The target was a DUF4890 domain-containing protein from Sphingobacteriaceae.

Target sequence: MRKLLYTVAFVALGFATSYAQRPTKSRGTAEERAEKAATAMQQKLSLNDEQKSKIKQIELDRFKEHDALRQKDEAAMKAKFEERKADMKAHQAKIDAVLTPEQKTKLAASREEMKGKMKERLKERKGRPHKAPKTESN

Starting minibinder sequence: PSDMEMFIVFLQQFRHAMTLGDENMLREIVRDFKFPFPDEDDQELFLEMIEDQGDKEGVEKFKKYLAEQ

The predicted pose of the binder on its target:
């Protein structure tokens, strides 16, 4: 009984605390997640059918809201990244405007060197088996 | 955007915020960085790039604000 309570608590916390990149993609629809959560709680707390149905609806509404917030967060982050990219380009243009052609060439070479280092390191990261979300909890 | 493009943008913005001494901008950059790059390996790569630039204070700030998340 107590071991089952801890197990359900971990599952529920995992759902509640996950970022978008956590393994929520393989967990099913909001309906399926709500049914699973309500069933687990019914078993743990000996809920009657009316209590289970109400709890399922509460969980379903919460999962739908969480999914909608995650989608908004993803859209907002994409927009924010595009703003950061535009700011970077504007900043680079201001610097380039005060440089001689020779200085621009030096700066471009420096940027390419940094990109080369980063490209090598990112290829190493993509080749690692452990960078998926991975062997996580469950 | 590719992972490399995103990484370069965050690195440049971080370096700019360090130059300005803008602590709130640094916090926002670190928070936003974790969205496309949640893995600790990516965070270590970012620290290595900051350290390669000789920015020891930047390394300390990134670690500090990462721990605040």
């Amino acid at each position: 009984m107590r071991k089952l309570l801890y197990t359900v608590a971990f599952v529920a916390l995992g759902f509640a605390t996950s970022y978008a990149q956590r393994p929520t993609k393989s967990r099913g629809t909001a309906e399926e997640r709500a049914e699973k959560a309500a069933t687990a709680m019914q078993q743990k707390l000996s809920l009657n059918d009316e209590q289970k149905s109400k709890i399922k609806q509460i969980e379903l509404d919460r999962f739908k809201e969480h999914d909608a917030l995650r989608q908004k967060d993803e859209a907002a982050m994409k927009a924010k990244f595009e703003e950061r990219k535009a700011d970077m380009k504007a900043h680079q243009a201001k610097i380039d405007a005060v440089l001689t052609p020779e200085q621009k060439t030096k700066l471009a070479a420096s940027r390419e060197e940094m990109k080369g280092k980063m490209k090598e390191r990112l290829k190493e990261r993509k080749g690692r088996p452990h960078k998926a979300p991975k062997t996580e909890s469950n | 955007p590719s992972d490399m493009e995103m990484f370069i943008v965050f690195l440049q913005q971080f370096r700019h915020a360090m130059t300005l001494g803008d602590e709130n901008m640094l916090r926002e950059i670190v928070r936003d960085f974790k969205f496309p790059f949640p893995d600790e390996d990516d965070q270590e790569l970012f620290l290595e790039m900051i350290e390669d630039q000789g920015d020891k204070e930047g390394v300390e700030k990134f670690k500090k604000y990462l721990a605040e998340q």

Every structure and binding outcome described here was computed, not measured in an experiment.

## Trial 1: Met6Leu

The Met6Leu variant looked like a worse predicted binder than the starting design, which remained the baseline. Met6, in the binder's first helix, had rested against target Phe81. The variant could not be placed reliably on the target, so its contacts were unknown. Branched leucine may have fitted the aromatic ring less well than the longer, more flexible methionine.

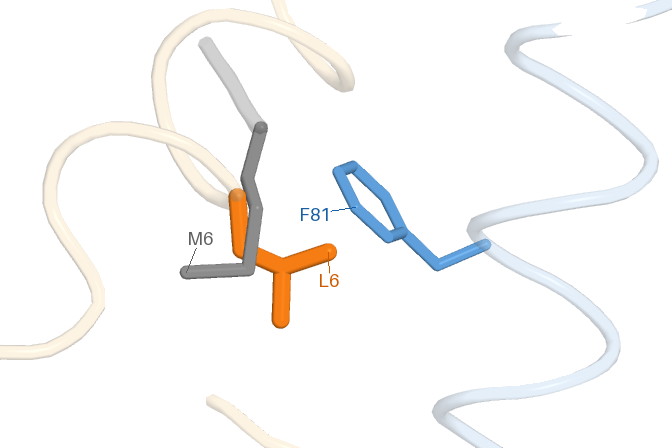
Met6Leu beside target Phe81, with the old side chain in gray, the new one in orange and the target in blue. The close-ups each come from a single predicted structure, whose polar contacts are dashed; the text counts only contacts that most of the models share.

## Trial 2: Phe10Asp/His16Thr/Asp42Glu

With Phe10Asp/His16Thr/Asp42Glu, predicted binding went down, and the baseline was kept. In the binder's first helix, Phe10 had touched target Arg84 and His16 had touched target His91, while Asp42 in the third helix had formed a salt bridge with target Arg125. No dependable pose emerged for the variant. Trading an aromatic ring for a small charged group was the most drastic change, but its effect could not be separated from the others.

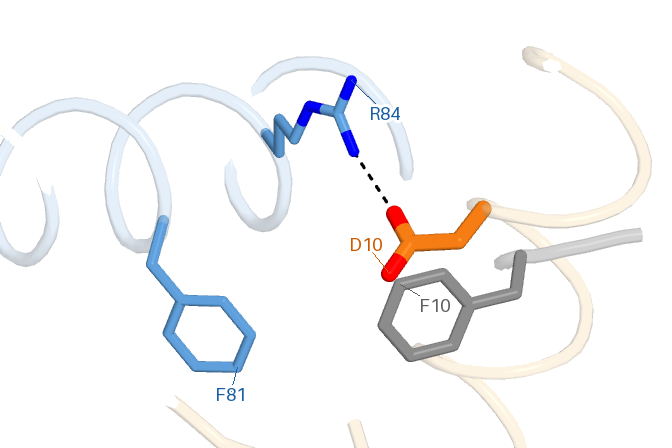
Phe10Asp with target Phe81 and Arg84.

## Trial 3: Met4Asp

Met4Asp was predicted to favor complex formation strongly, and it became the baseline. Met4, near the start of the first helix, had lain against target Lys119 and Leu122, whereas aspartate touched only Leu122. That stretch of the target is rich in lysine and arginine, so a negative charge plausibly suited it.

The binder also shifted. Its Ile8 left target Lys115 for Lys119 and Leu122, and its Gln13 gained a hydrogen bond to the backbone of target Phe81. Binder Pro1 lost contact with target Phe81, as did binder Val9 with target Arg84. Some of the benefit may have come from this new seating.

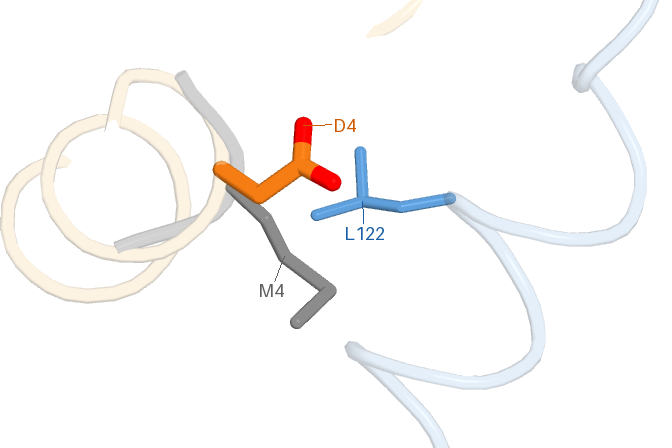
Met4Asp and target Leu122, with the old binder laid onto the new pose.

## Trial 4: Asp39Val

In the modelled complex, Asp39Val was an affinity-neutral change and was not retained. Neither side chain at this binder loop position held a steady contact with the target, which probably explained the tolerance. Elsewhere, binder Arg15 met target Met114 and binder Leu45 met target Arg121, without evident benefit.

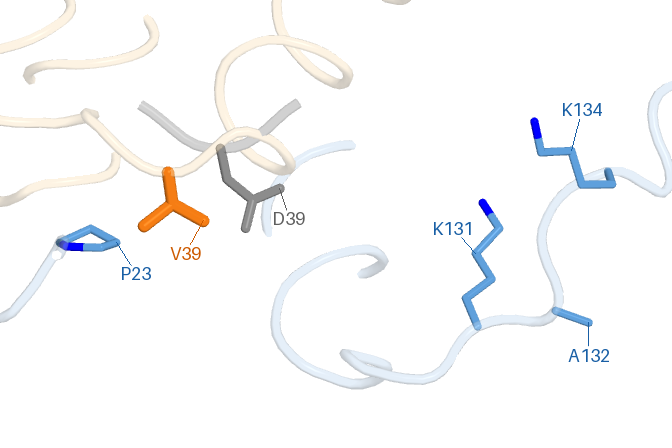
Asp39Val with target Pro23, Lys131, Ala132 and Lys134.

## Trial 5: Gln12Val/Gln13Asp/His16Leu

The Gln12Val/Gln13Asp/His16Leu variant looked like a far worse predicted binder than the baseline and was dropped. The original residues, all in the first helix, had gathered around target Met88, with His16 also touching target His91. Binder Gln13 had hydrogen-bonded to target Arg84 and the Phe81 backbone. The variant's placement was uncertain. Aspartate's side chain cannot donate a hydrogen bond as glutamine's can, which offered one explanation, although the other mutations could have contributed.

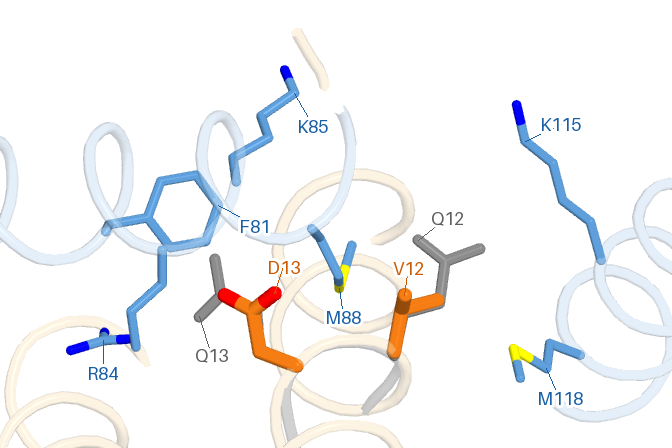
Gln13Asp and Gln12Val laid onto the earlier design's pose, with target Phe81, Arg84, Met88 and Met118.

## Trial 6: Asp4Leu/Phe7Pro/Asp32His

With Asp4Leu/Phe7Pro/Asp32His, computed binding fell sharply, so the baseline stood. Binder Asp4 and Phe7 had both contacted target Leu122, and Asp32 in the second helix had touched target Met77 and paired with target Arg84. The variant had no trustworthy pose. It removed negative charges facing a basic target and put proline into a helix, either of which could have been costly.

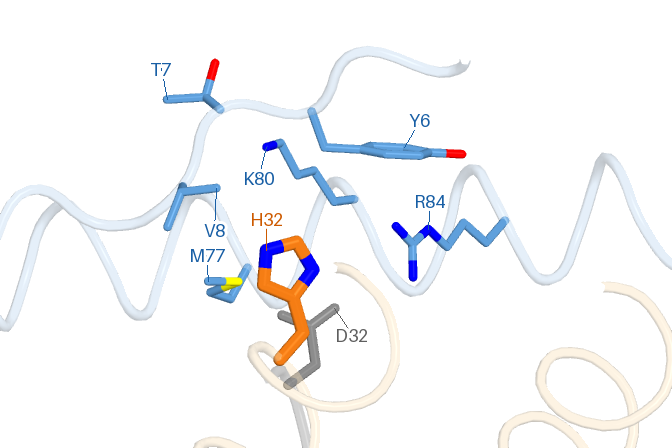
Asp32His with target Met77, Lys80 and Arg84.

## Trial 7: Asp41Tyr

Asp41Tyr was predicted to leave complex formation essentially unaffected and was not carried forward. Asp41, in the third helix, had no lasting target contact in the baseline. Tyrosine lay against target Arg125, Lys131 and Ala132, and its backbone hydrogen-bonded to Arg125, while binder Met25 lost contact with target Arg84. Contacts near the target's probably flexible tail may have been worth little.

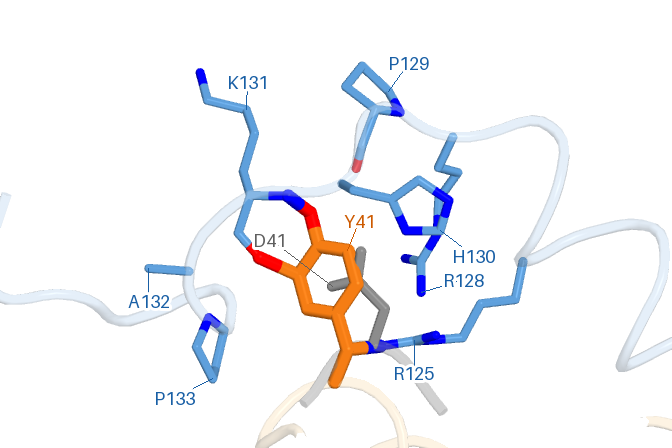
Asp41Tyr with target Arg125, Arg128, Lys131 and Ala132.

## Trial 8: Phe35Trp

For the binder in complex with the target, Phe35Trp was computed to be affinity-neutral, leaving the baseline unchanged. Phe35, in the second helix, had covered target Asp73 and Met77. The larger tryptophan ring also reached target Arg70 and Glu74. The site evidently had room, but extra aromatic surface against charged residues seemed to add little.

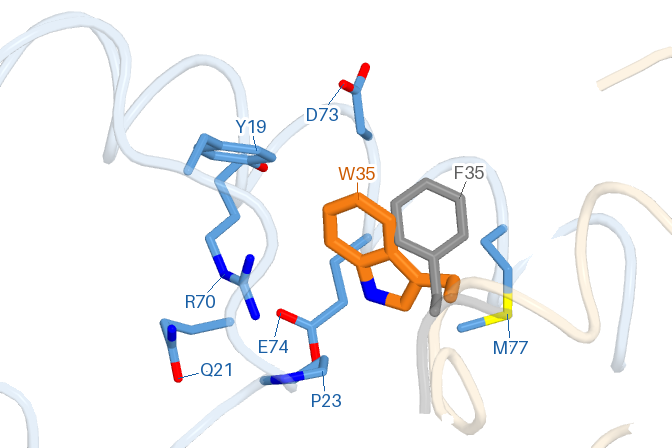
Phe35Trp with target Arg70, Asp73, Glu74 and Met77.

## Trial 9: Gln13Tyr/Ile29Gln/Leu45Gln

In the predictions, the Gln13Tyr/Ile29Gln/Leu45Gln variant looked like a much poorer binder than the baseline, and it was set aside. Binder Tyr13 hydrogen-bonded to target Asp87 in place of glutamine's bonds to Arg84 and the Phe81 backbone. Gln29 in the second helix still touched target Arg84, and Gln45 in the third reached target Leu122 as well as Arg125.

The pose moved, separating binder Phe10 from target Phe81, and binder Met25 and Glu28 from target Arg84. New contacts, including a salt bridge from binder Asp32 to target Lys80, apparently did not compensate. No single mutation could be blamed.

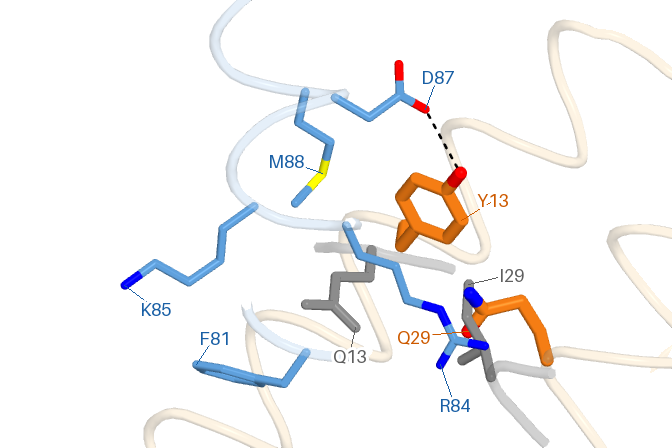
Gln13Tyr and Ile29Gln with target Phe81, Arg84, Asp87 and Met88.

## Trial 10: Gln13His

With Gln13His alone, predicted binding went down steeply, and glutamine was kept. Histidine hydrogen-bonded to the backbone of target Arg84 and Lys85 but no longer touched target Phe81 or Met88. As the binder shifted, its Val9 left target Lys85 and its Met25 left target Arg84. Hydrogen bonding alone therefore seemed insufficient here, and glutamine's particular reach and geometry probably mattered.

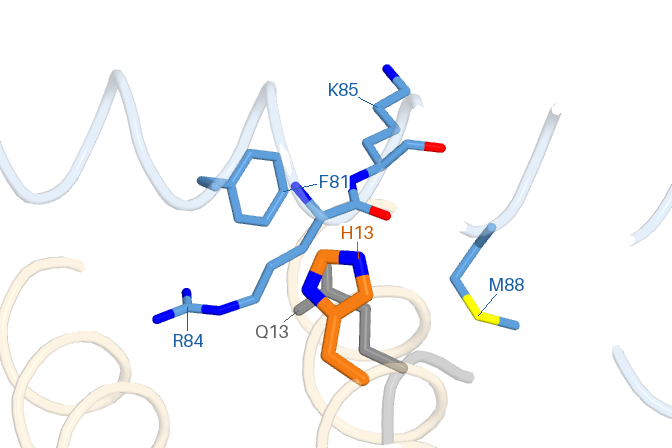
Gln13His with target Phe81, Arg84, Lys85 and Met88.

## Trial 11: Asp32Glu/Phe35Asn/Asp41His

Asp32Glu/Phe35Asn/Asp41His was predicted to disfavor complex formation and was not adopted. Binder Glu32 preserved the contact with target Met77 and the salt bridge with Arg84, and binder His41 reached target Arg125. Binder Asn35, however, only grazed target Glu74 and Met77. The pose changed, and binder Gln12 came away from target Met88. Losing the aromatic cover over Met77 was a plausible cause, though it was not tested alone.

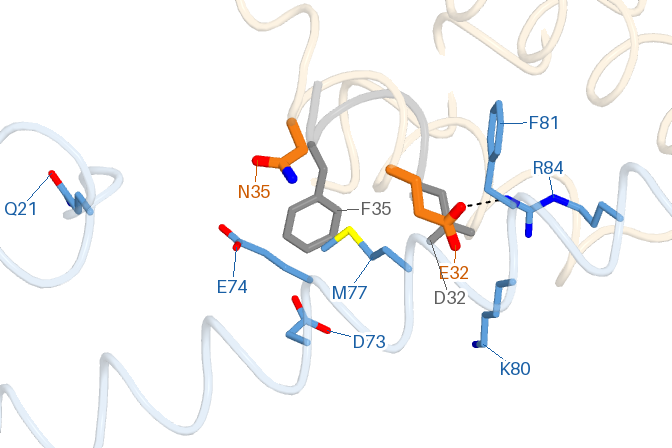
Asp32Glu and Phe35Asn with target Asp73, Glu74, Met77 and Arg84.

## Trial 12: Asp4Ser/Asp32Leu/Asp39Glu

Asp4Ser/Asp32Leu/Asp39Glu was modelled as a strongly affinity-reducing change and was discarded. In the baseline, binder Asp4 had touched target Leu122, binder Asp32 had paired with target Arg84, and Asp39 in the binder's loop had no steady partner. The variant's contacts could not be established. Loss of the charges at positions 4 and 32 seemed a likelier cause than the conservative loop mutation.

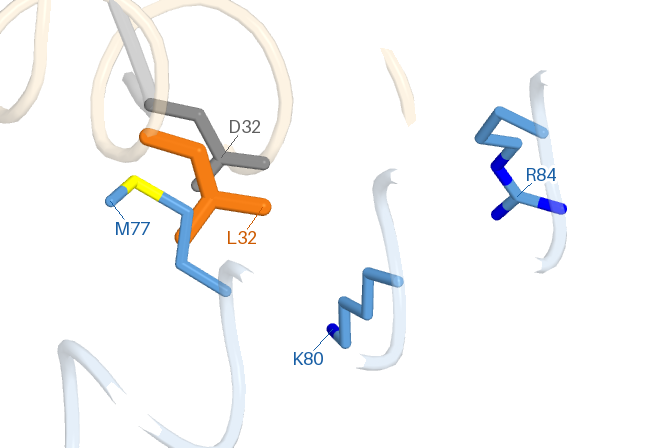
Asp32Leu with target Met77, Lys80 and Arg84.

## Trial 13: Asp4Gly

The Asp4Gly variant looked like a far weaker predicted binder than the baseline, so aspartate stayed. Glycine removed the side chain that had met target Leu122, and no reliable binding arrangement was found. It may also have loosened the first helix. Since helix-friendly methionine had also fared much worse than aspartate, the negative charge probably mattered.

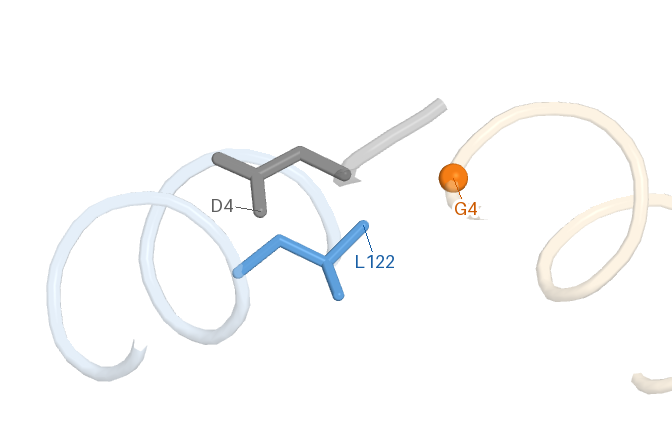
Asp4Gly with target Leu122.

## Trial 14: Arg15Gln/Thr19Glu/Asp39Glu

With Arg15Gln/Thr19Glu/Asp39Glu, predicted binding stayed put, as did the baseline. In the first helix, Arg15 had brushed target Met114, and Gln15 brushed target Met118 instead. Binder positions 19 and 39 had no persistent contact before or after, and binder Gln12 lost its contact with target Met88. Making the binder more negative at these peripheral sites seemed to offer no advantage.

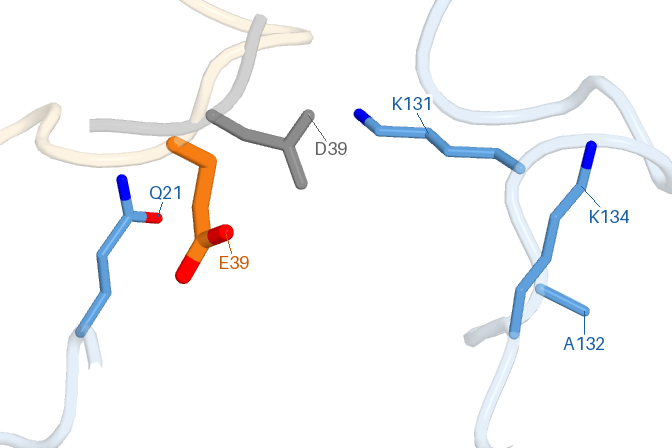
Asp39Glu with target Gln21, Lys131, Ala132 and Lys134.

## Trial 15: Val9Gly/Leu11Val/Arg15Leu

Val9Gly/Leu11Val/Arg15Leu was predicted to favor complex formation, and these first-helix mutations joined Met4Asp in the baseline. Binder Val9 had leaned on target Phe81 and Lys85, whereas glycine scarcely reached Phe81. Binder Val11 kept leucine's contact with target Met118, and binder Leu15 lightly touched target Met114 and Met118.

The main gains appeared in the binder's third helix, where Leu45 and Glu48 settled against target Arg121 and Gln53 met target Met114. Smaller side chains and the removal of a positive charge may have allowed a closer fit, but credit could not be assigned to any one mutation.

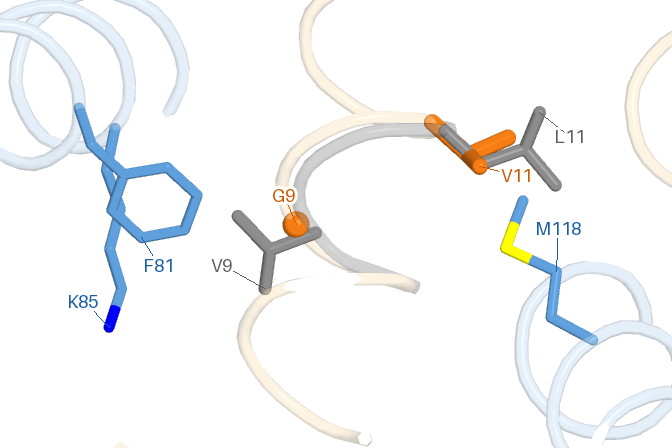
Val9Gly and Leu11Val with target Phe81, Lys85 and Met118.

## Trial 16: Ile8Thr/Gly9Tyr/Ile29Met

Against the new baseline, Ile8Thr/Gly9Tyr/Ile29Met was computed to reduce affinity and was not kept. Binder Ile8 had spanned target Met118, Lys119 and Leu122, but the smaller, polar threonine reached only Met118. Binder Tyr9 lay against target Phe81, Lys85 and Met88, and binder Met29 stayed on target Arg84. That arginine lost its hydrogen bond to binder Gln13 and its contact with binder Met25. These losses and the reduced packing at position 8 may have outweighed tyrosine's added surface.

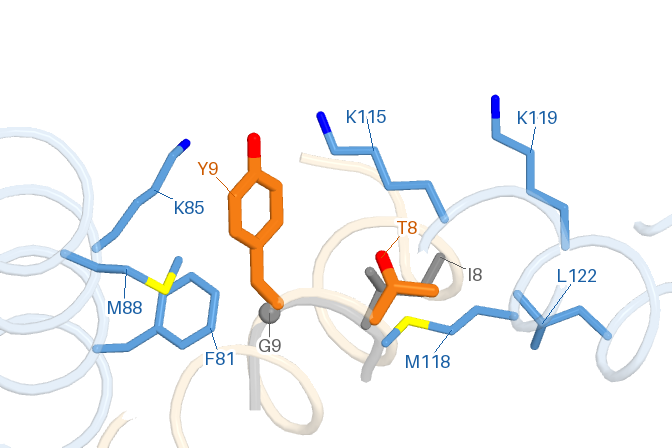
Ile8Thr and Gly9Tyr with target Phe81, Lys85, Met88, Met118, Lys119 and Leu122.

## Trial 17: Gly9Met/Asp39Tyr/Leu45Arg

The Gly9Met/Asp39Tyr/Leu45Arg variant looked like a worse predicted binder than the baseline and was dropped. Binder Met9 contacted target Phe81 and Lys85, while binder Tyr39 touched target Arg22 and Pro133 and hydrogen-bonded to the Arg22 backbone. Binder Leu45 had nestled among target Arg121, Leu122 and Arg125, but arginine retained only Arg125. Target Met88 exchanged binder Gln12 for Gln13. A positive charge among target arginines may have hurt, as may renewed bulk at position 9.

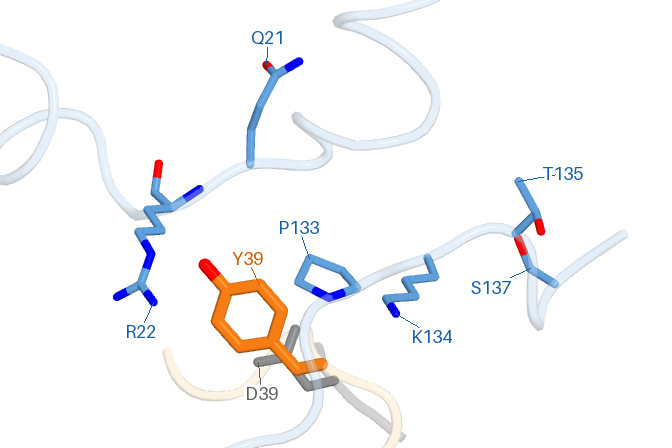
Asp39Tyr with target Gln21, Arg22, Pro133 and Lys134.

## Trial 18: Gln13Trp

With Gln13Trp, predicted binding dropped a long way, and the baseline was retained. Tryptophan lay against target Phe81, Arg84 and Met88 but made none of glutamine's hydrogen bonds. In the shifted pose, binder Phe10, Gln12 and Met25 lost contact with target Phe81, Met118 and Arg84, respectively. Target Lys80 gained a salt bridge with binder Asp32 but also came close to the like-charged binder Arg31. As with histidine, a ring seemed unable to reproduce glutamine's fit.

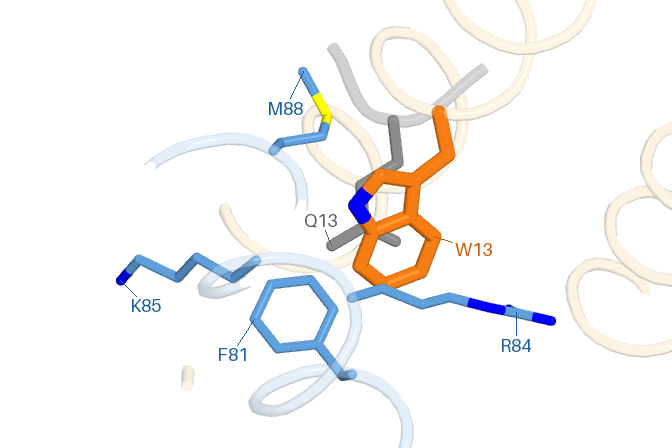
Gln13Trp with target Phe81, Arg84, Lys85 and Met88.

## Final design

The best design carried Met4Asp/Val9Gly/Leu11Val/Arg15Leu. It was predicted to bind far better than the starting design, with a confidently modelled interface.

Final sequence: PSDDEMFIGFVQQFLHAMTLGDENMLREIVRDFKFPFPDEDDQELFLEMIEDQGDKEGVEKFKKYLAEQ

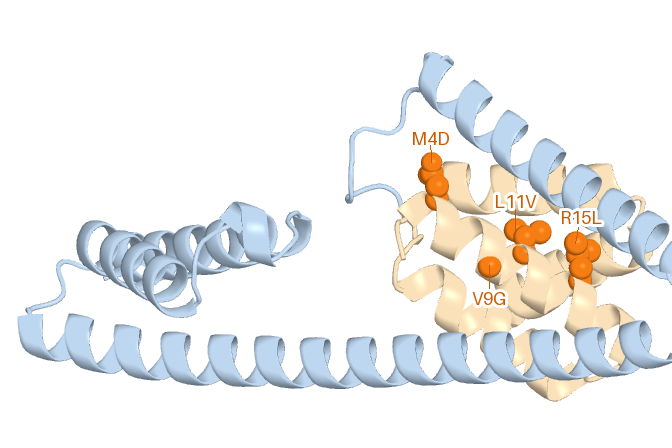
The whole final complex, with the target in pale blue, the binder in pale orange and the side chains that differ from the start as orange spheres.

## What the predictions favored

The predictions favored a binder that covered the target's exposed hydrophobic residues and placed acids beside its basic ones. Single mutations gave the clearest evidence. They supported aspartate at binder position 4, which in the final model touched target Leu122 and paired with Lys126, and glutamine at 13, which hydrogen-bonded to target Arg84 and the Phe81 backbone. Methionine was preferred to leucine at binder position 6, beside target Phe81.

Contacts and combined mutations suggested further preferences, with less certainty. These were hydrophobic side chains at binder positions 7, 8, 11, 45 and 49 around target Met118 and Leu122, aromatic rings at 10 and 35 against target Phe81 and Met77, and a small residue at 9. In the final model, acids at binder positions 28 and 32 paired with target Arg84, at 42 with target Arg125, and at 48 and 52 with target Arg121.

Predicted binding suffered in variants that replaced binder Asp4 or Gln13, removed the acid at 32 or the ring at 35, put proline in the first helix, or made position 8 or 45 polar or positive. Extra contacts at the margins, from binder positions 35, 39 or 41, brought no predicted gain.